Engineer: What surface of the target does the binder cover? The target is an archaeal TFIIB-type domain-containing protein, and the binder is a nanobody.

Target sequence: MGLSLPQLSCPECKGTLKYDPKSKSYICLNCGLMFSREELDDIKQRAFKLEEDERAKRHKEYLKWWFSKK

Starting binder: EVQLVESGGGLVQAGGSLRLSCAASGFTVSDYNMGWYRQAPGKQRVVVASIFSTGIIAVPDSVKGRFTISRDNAKNTVYLQMNSLKPEDTAVYYCAKRVAGKYYDIHWGQGTQVTVSS

Analyst: It covers a cysteine-bearing loop, a short hydrophobic strand and a helix rich in charged residues. Every structure and outcome here is a model's prediction rather than an experimental measurement. Numbering runs sequentially along each chain, not by an antibody scheme. Each candidate is compared with the parent sequence, meaning the best design so far.

Engineer: Suppose someone swaps in F52M and T54L. Is that an upgrade for binding?

Analyst: No, a large predicted downgrade. In CDR2, F52 rests against target P11, F35 and I43, and T54 against target R46. The candidate has no reliable pose. Methionine may fill that hydrophobic patch less well than a ring, but the two substitutions cannot be separated.

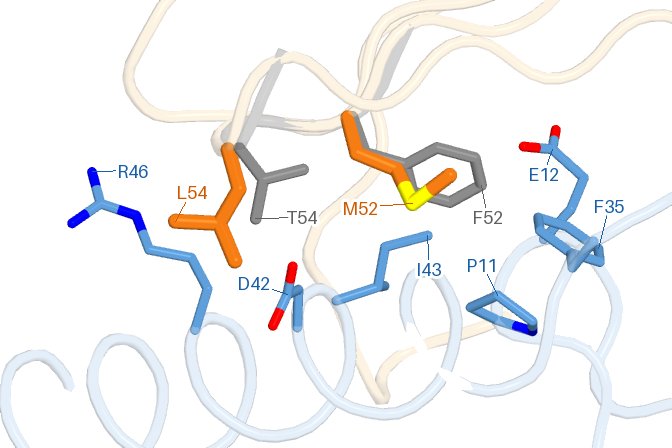
F52M and T54L overlaid on the parent pose near target P11, F35, I43 and R46, with old side chains gray, new ones orange and target residues blue. Dashes in these pictures mark polar contacts in a single prediction; the text counts only contacts that most of the models share.

Engineer: Is complex formation favoured or disfavoured by I56H?

Analyst: Strongly disfavoured, in the prediction. I56, also in CDR2, lies against target E39 and I43 on the helix. With histidine the binder cannot be placed confidently, perhaps because a polar ring fits poorly where a branched hydrocarbon sits.

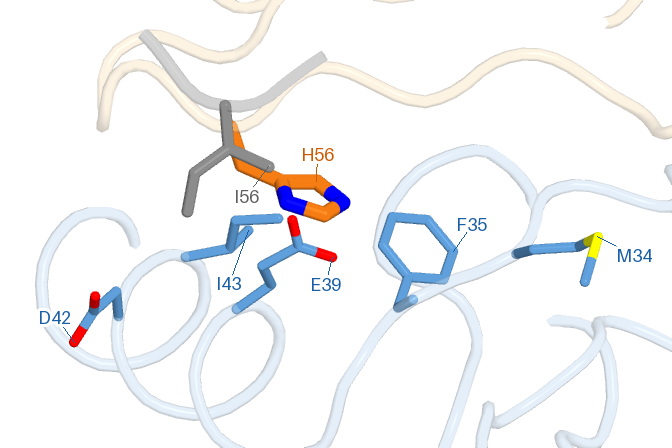
I56H overlaid on the parent pose near target E39 and I43.

Engineer: Gain, loss or no change from F52R?

Analyst: A large predicted loss, with no dependable pose. This isolates position 52, and suggests that the patch formed by target P11, F35 and I43 suits phenylalanine much better than a charged side chain.

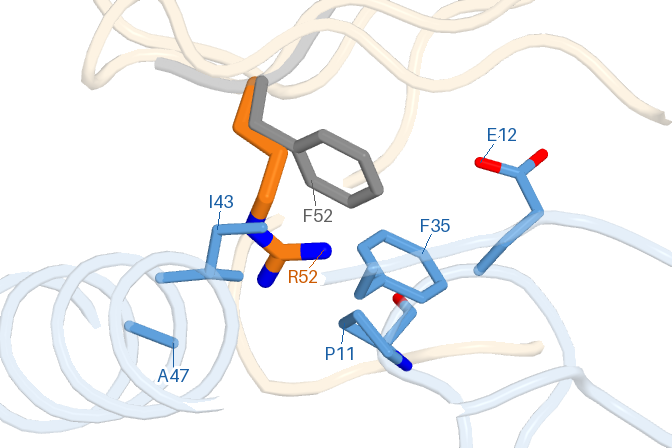
F52R overlaid on the parent pose near target P11, F35 and I43.

Engineer: After S53E and G101H, does the binder bind more or less avidly?

Analyst: More avidly, the prediction suggests. Both original residues only graze the target. E53 in CDR2 now forms a salt bridge with target R46, while H101 in CDR3 meets target L50 and E51 and hydrogen-bonds to E54. Nearby, binder K102 gains a salt bridge to target E54, and binder Y103 moves from target R55 to P11 and E12. Either substitution could be responsible, and both enter the parent sequence.

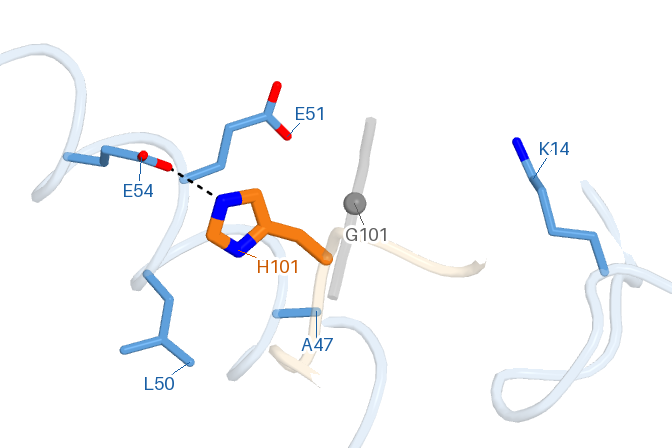
G101H beside target L50, E51 and E54.

Engineer: Characterise the binding outcome of I56V with R98I.

Analyst: Severely impaired binding is predicted. In the parent sequence, CDR3's R98 forms a salt bridge with target E12 and a hydrogen bond to the backbone of target P11. An isoleucine side chain can make neither, and valine shortens position 56. No trustworthy pose emerges, and either change could contribute.

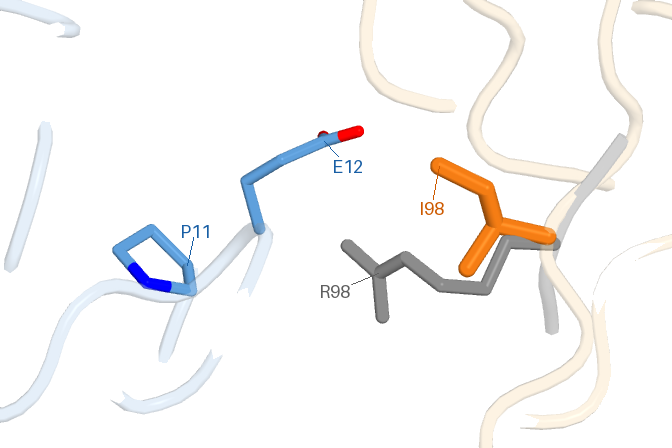
R98I overlaid on the parent pose near target P11 and E12.

Engineer: Would swapping in T54I be an upgrade?

Analyst: Yes, a predicted upgrade. Threonine contacts only target R46, whereas isoleucine reaches target D42 and I43 as well. The larger nonpolar side chain probably covers more of the helix, where even charged residues offer carbon atoms to lean on. T54I is carried forward.

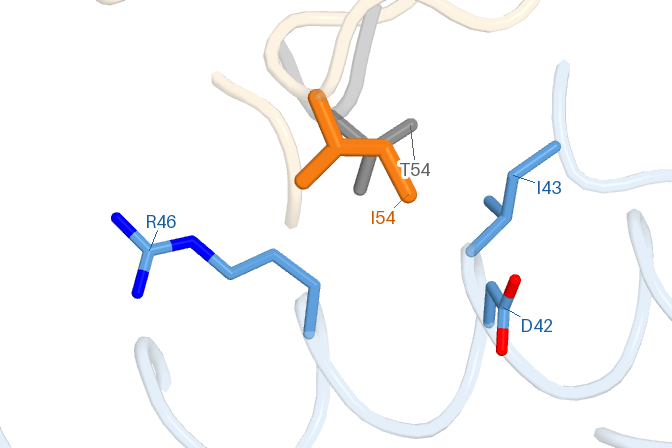
T54I beside target D42, I43 and R46.

Engineer: Does S50D favour or disfavour the complex?

Analyst: It is computed to disfavour it heavily. S50 in CDR2 hydrogen-bonds to target E12. Aspartate would put one negative charge beside another, a plausible reason why this candidate has no convincing pose.

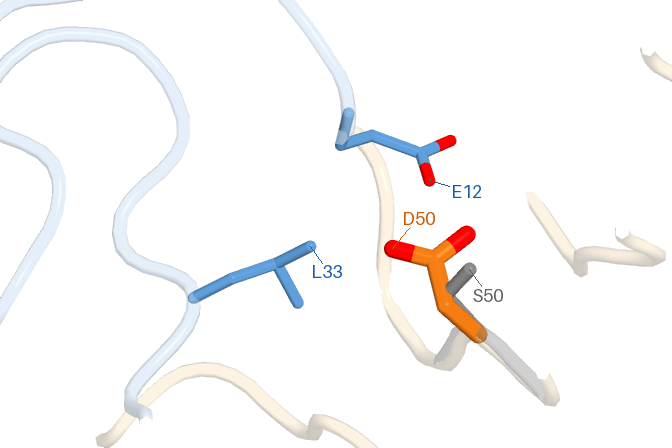
S50D overlaid on the parent pose near target E12 and L33.

Engineer: Is I54T with R98I a gain, a loss or no change?

Analyst: A large modelled loss, without a reliable pose. The pair gives up both isoleucine's broader helix contact at 54 and the arginine that pairs with target E12. Threonine already ranks below isoleucine at 54, but it allows a pose in earlier designs, which casts suspicion on R98I too.

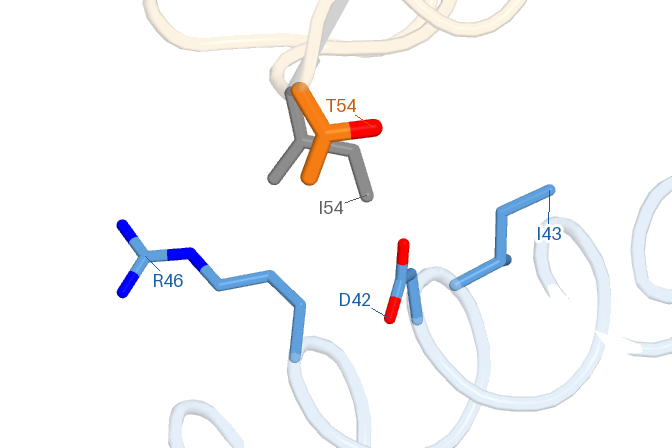
I54T overlaid on the parent pose near target D42, I43 and R46.

Engineer: With R98F alone, is binding more or less avid?

Analyst: Far less avid, as modelled. Phenylalanine still touches target E12, but the salt bridge and the hydrogen bond to target P11 disappear. The pose shifts, breaking hydrogen bonds from binder V59 to target M34 and from binder H101 to target E54. Arginine's polar contacts seem to help position the whole binder.

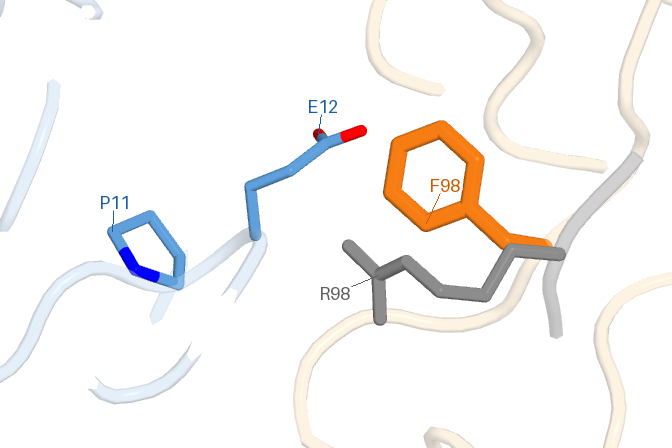
R98F beside target P11 and E12.

Engineer: How would you characterise R98L with H101Y?

Analyst: Predicted binding is badly impaired. Leucine cannot pair with the charge of target E12, and tyrosine replaces a histidine that lies along target A47, L50, E51 and E54. With no dependable pose, tyrosine's own effect cannot be read here.

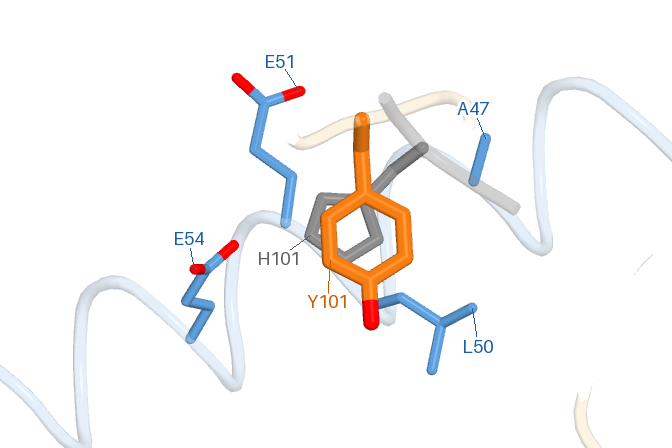
H101Y overlaid on the parent pose near target A47, L50, E51 and E54.

Engineer: Suppose R98L comes with Y103N. An upgrade?

Analyst: No, a steep computed downgrade. CDR3's Y103 covers target P11, E12 and K14, so both substitutions alter residues that hold the same loop. The candidate cannot be placed confidently, and the lost charge, the lost ring or both may be why.

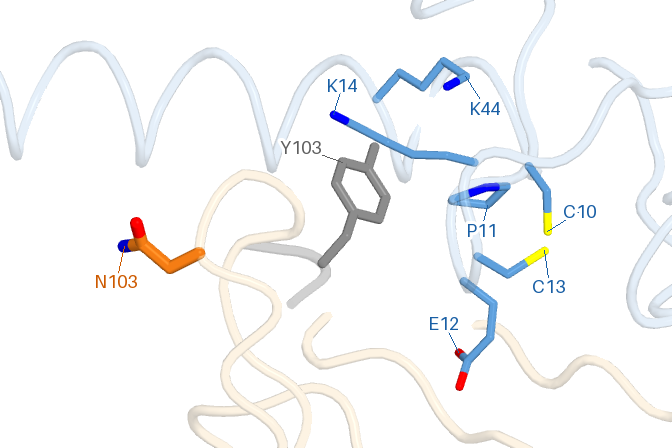
Y103N overlaid on the parent pose near target P11, E12 and K14.

Engineer: Is complex formation favoured or disfavoured by E53S with R98M?

Analyst: Strongly disfavoured, according to the prediction. S53 only brushes target R46, and M98 hardly reaches target E12, so both salt bridges are gone. Methionine is long and flexible like arginine, but that apparently cannot preserve the contact without the charge.

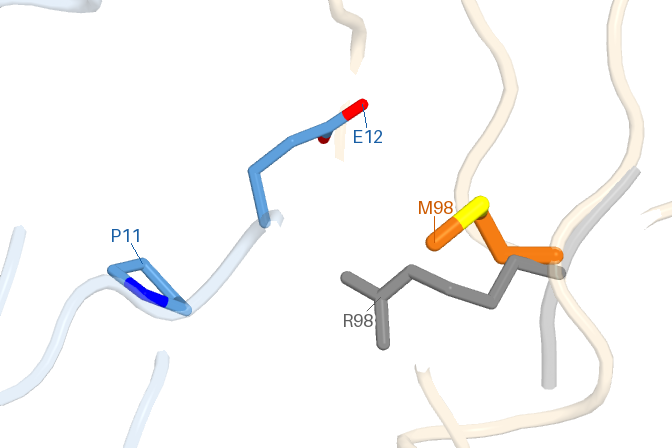
R98M beside target P11 and E12.

Engineer: Gain, loss or no change from H101Y with Y103W?

Analyst: Essentially no predicted change, so the parent sequence stays. Y101 keeps target A47 and L50 but loses E51 and E54, while W103 keeps only target K14. Binder R98 moves its hydrogen bond from the backbone of target P11 to that of E12. These aromatic replacements seem tolerated together, which points to R98L as the likelier problem in its pairing with H101Y.

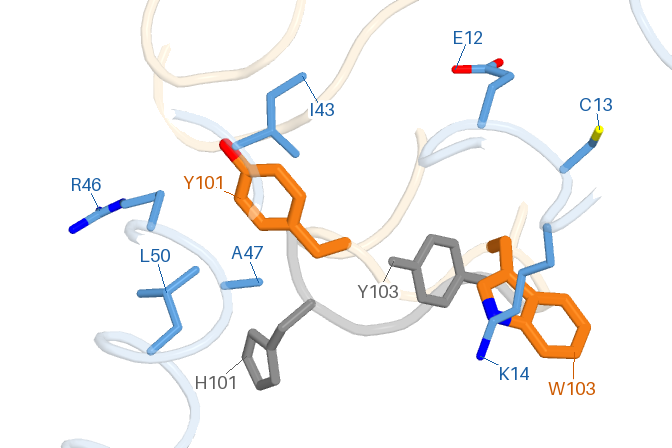
H101Y and Y103W beside target K14, A47 and L50.

Engineer: After V99K and Y104S, does the binder hold the target more or less avidly?

Analyst: More avidly, by prediction, and both CDR3 substitutions join the parent sequence. V99 has no lasting target contact, whereas K99 forms a salt bridge with target E54. Y104 only skims target K14, and S104 makes no steady contact. The bridge is one possible explanation, but this candidate does not isolate it.

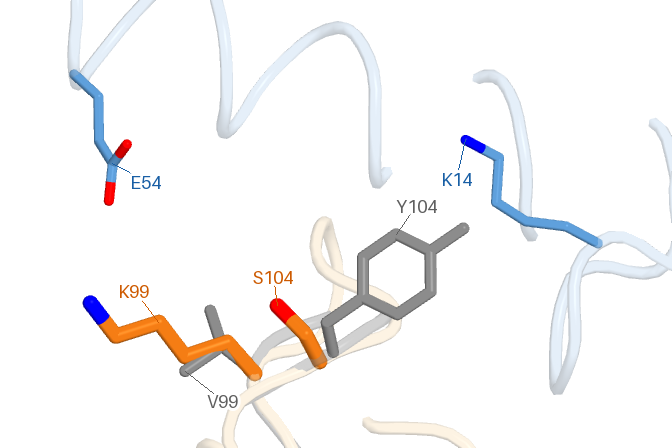
V99K and Y104S with target K14 and E54.

Engineer: Characterise the outcome of I54E with Y103F.

Analyst: Greatly impaired binding is expected, and there is no reliable pose. Glutamate puts a negative charge where isoleucine nestles against target D42, I43 and R46, which may be unwelcome near the aspartate. Phenylalanine removes the hydroxyl from a ring lying along target P11 through K14. Their shares of the loss are unknown.

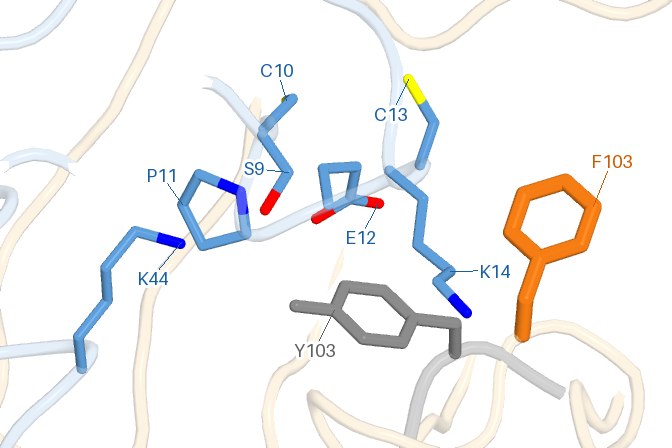
Y103F overlaid on the parent pose near target P11, E12, C13 and K14.

Engineer: If someone swaps in I56T, is that an upgrade?

Analyst: No, a large predicted downgrade, with no convincing pose. Threonine is branched like isoleucine but smaller and more polar. Together with I56H, this suggests that the spot against target E39 and I43 prefers a substantial aliphatic side chain.

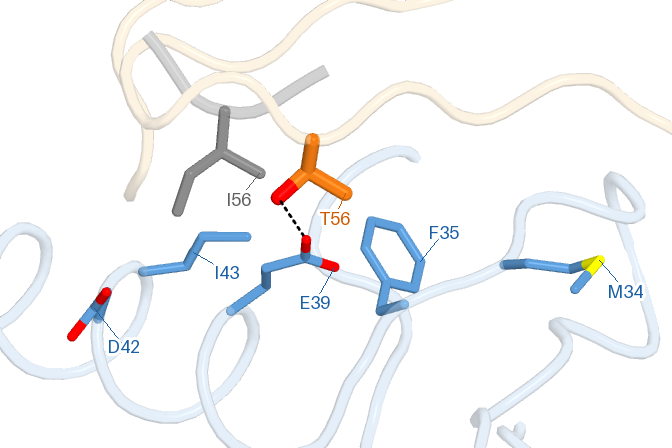
I56T near target F35, E39 and I43.

Engineer: Do R98H and Y103Q favour or disfavour the complex?

Analyst: They sharply disfavour it in the model. Histidine is shorter than arginine and mostly neutral, so it is probably a poor partner for target E12. Glutamine also takes the aromatic ring away from the target loop. No trustworthy pose is available to distinguish these effects.

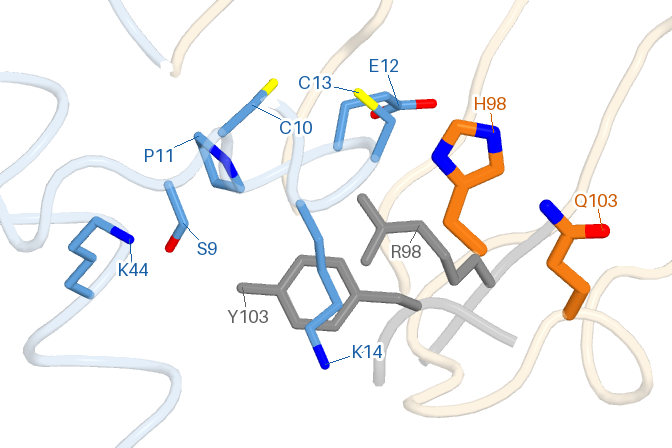
R98H and Y103Q overlaid on the parent pose near target P11, E12 and K14.

Engineer: Does K99E bring a gain, a loss or no change?

Analyst: No appreciable change is predicted, and K99 stays. The salt bridge to target E54 vanishes, and binder E53 packs less against target R46, while binder R98 and Y103 gain hydrogen bonds to the backbones of target E12 and C10, respectively. Those may compensate, or the bridge may matter little. The contacts therefore leave the gain from V99K with Y104S unexplained.

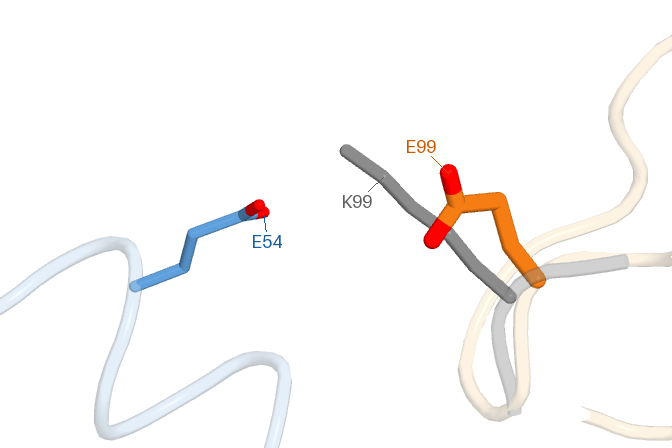
K99E with target E54.

Engineer: After I56T and H101G, is binding more or less avid?

Analyst: Less avid, as computed. T56 still touches target E39 and I43. G101 gives up histidine's helix contacts and instead makes a backbone hydrogen bond with target P11. The drop is milder than with I56T alone, and the contacts do not clearly say why.

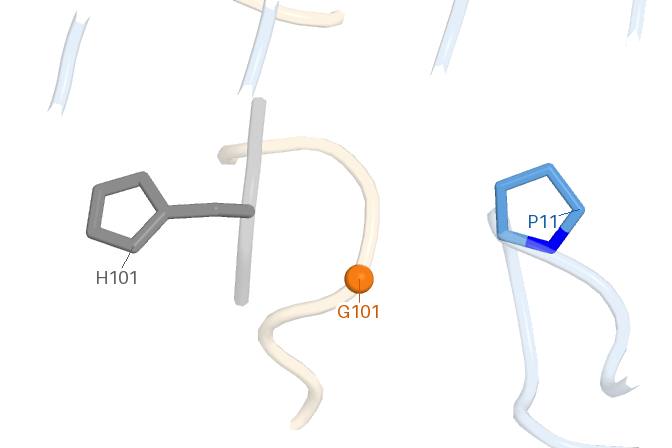
H101G near target P11, with the parent binder overlaid on the candidate's pose.

Engineer: Which design comes out best overall?

Analyst: The one carrying S53E, T54I, V99K, G101H and Y104S. Its predicted binding is far better than that of the starting binder, and its interface is modelled with confidence.

Final sequence: EVQLVESGGGLVQAGGSLRLSCAASGFTVSDYNMGWYRQAPGKQRVVVASIFEIGIIAVPDSVKGRFTISRDNAKNTVYLQMNSLKPEDTAVYYCAKRKAHKYSDIHWGQGTQVTVSS

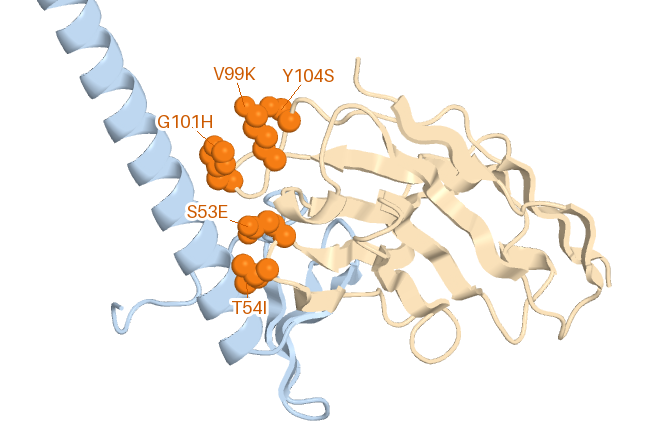
The whole final complex, with the target pale blue, the binder pale orange and side chains that differ from the start as orange spheres.

Engineer: What does this target want from a binder?

Analyst: The predictions favour polar partners around target E12: arginine at binder position 98, with hydrogen bonds from binder Y37 and S50. They also favour nonpolar CDR2 side chains around target I43, namely phenylalanine at 52 and isoleucine at 54 and 56. Binder V47 and A58 through D61 cover the target strand, though no candidate varies them.

Along the helix, glutamate at 53, facing target R46, and histidine at 101 are favoured as a pair. Tyrosine at 101 with tryptophan at 103 is tolerated, and position 99 accepts either charge. The predictions argue against replacing R98, since every candidate that does so fares far worse, and against aspartate at 50, arginine at 52 or polar side chains at 56. Glutamate at 54 and nonaromatic residues at 103 also call for caution, although they appear only alongside other substitutions.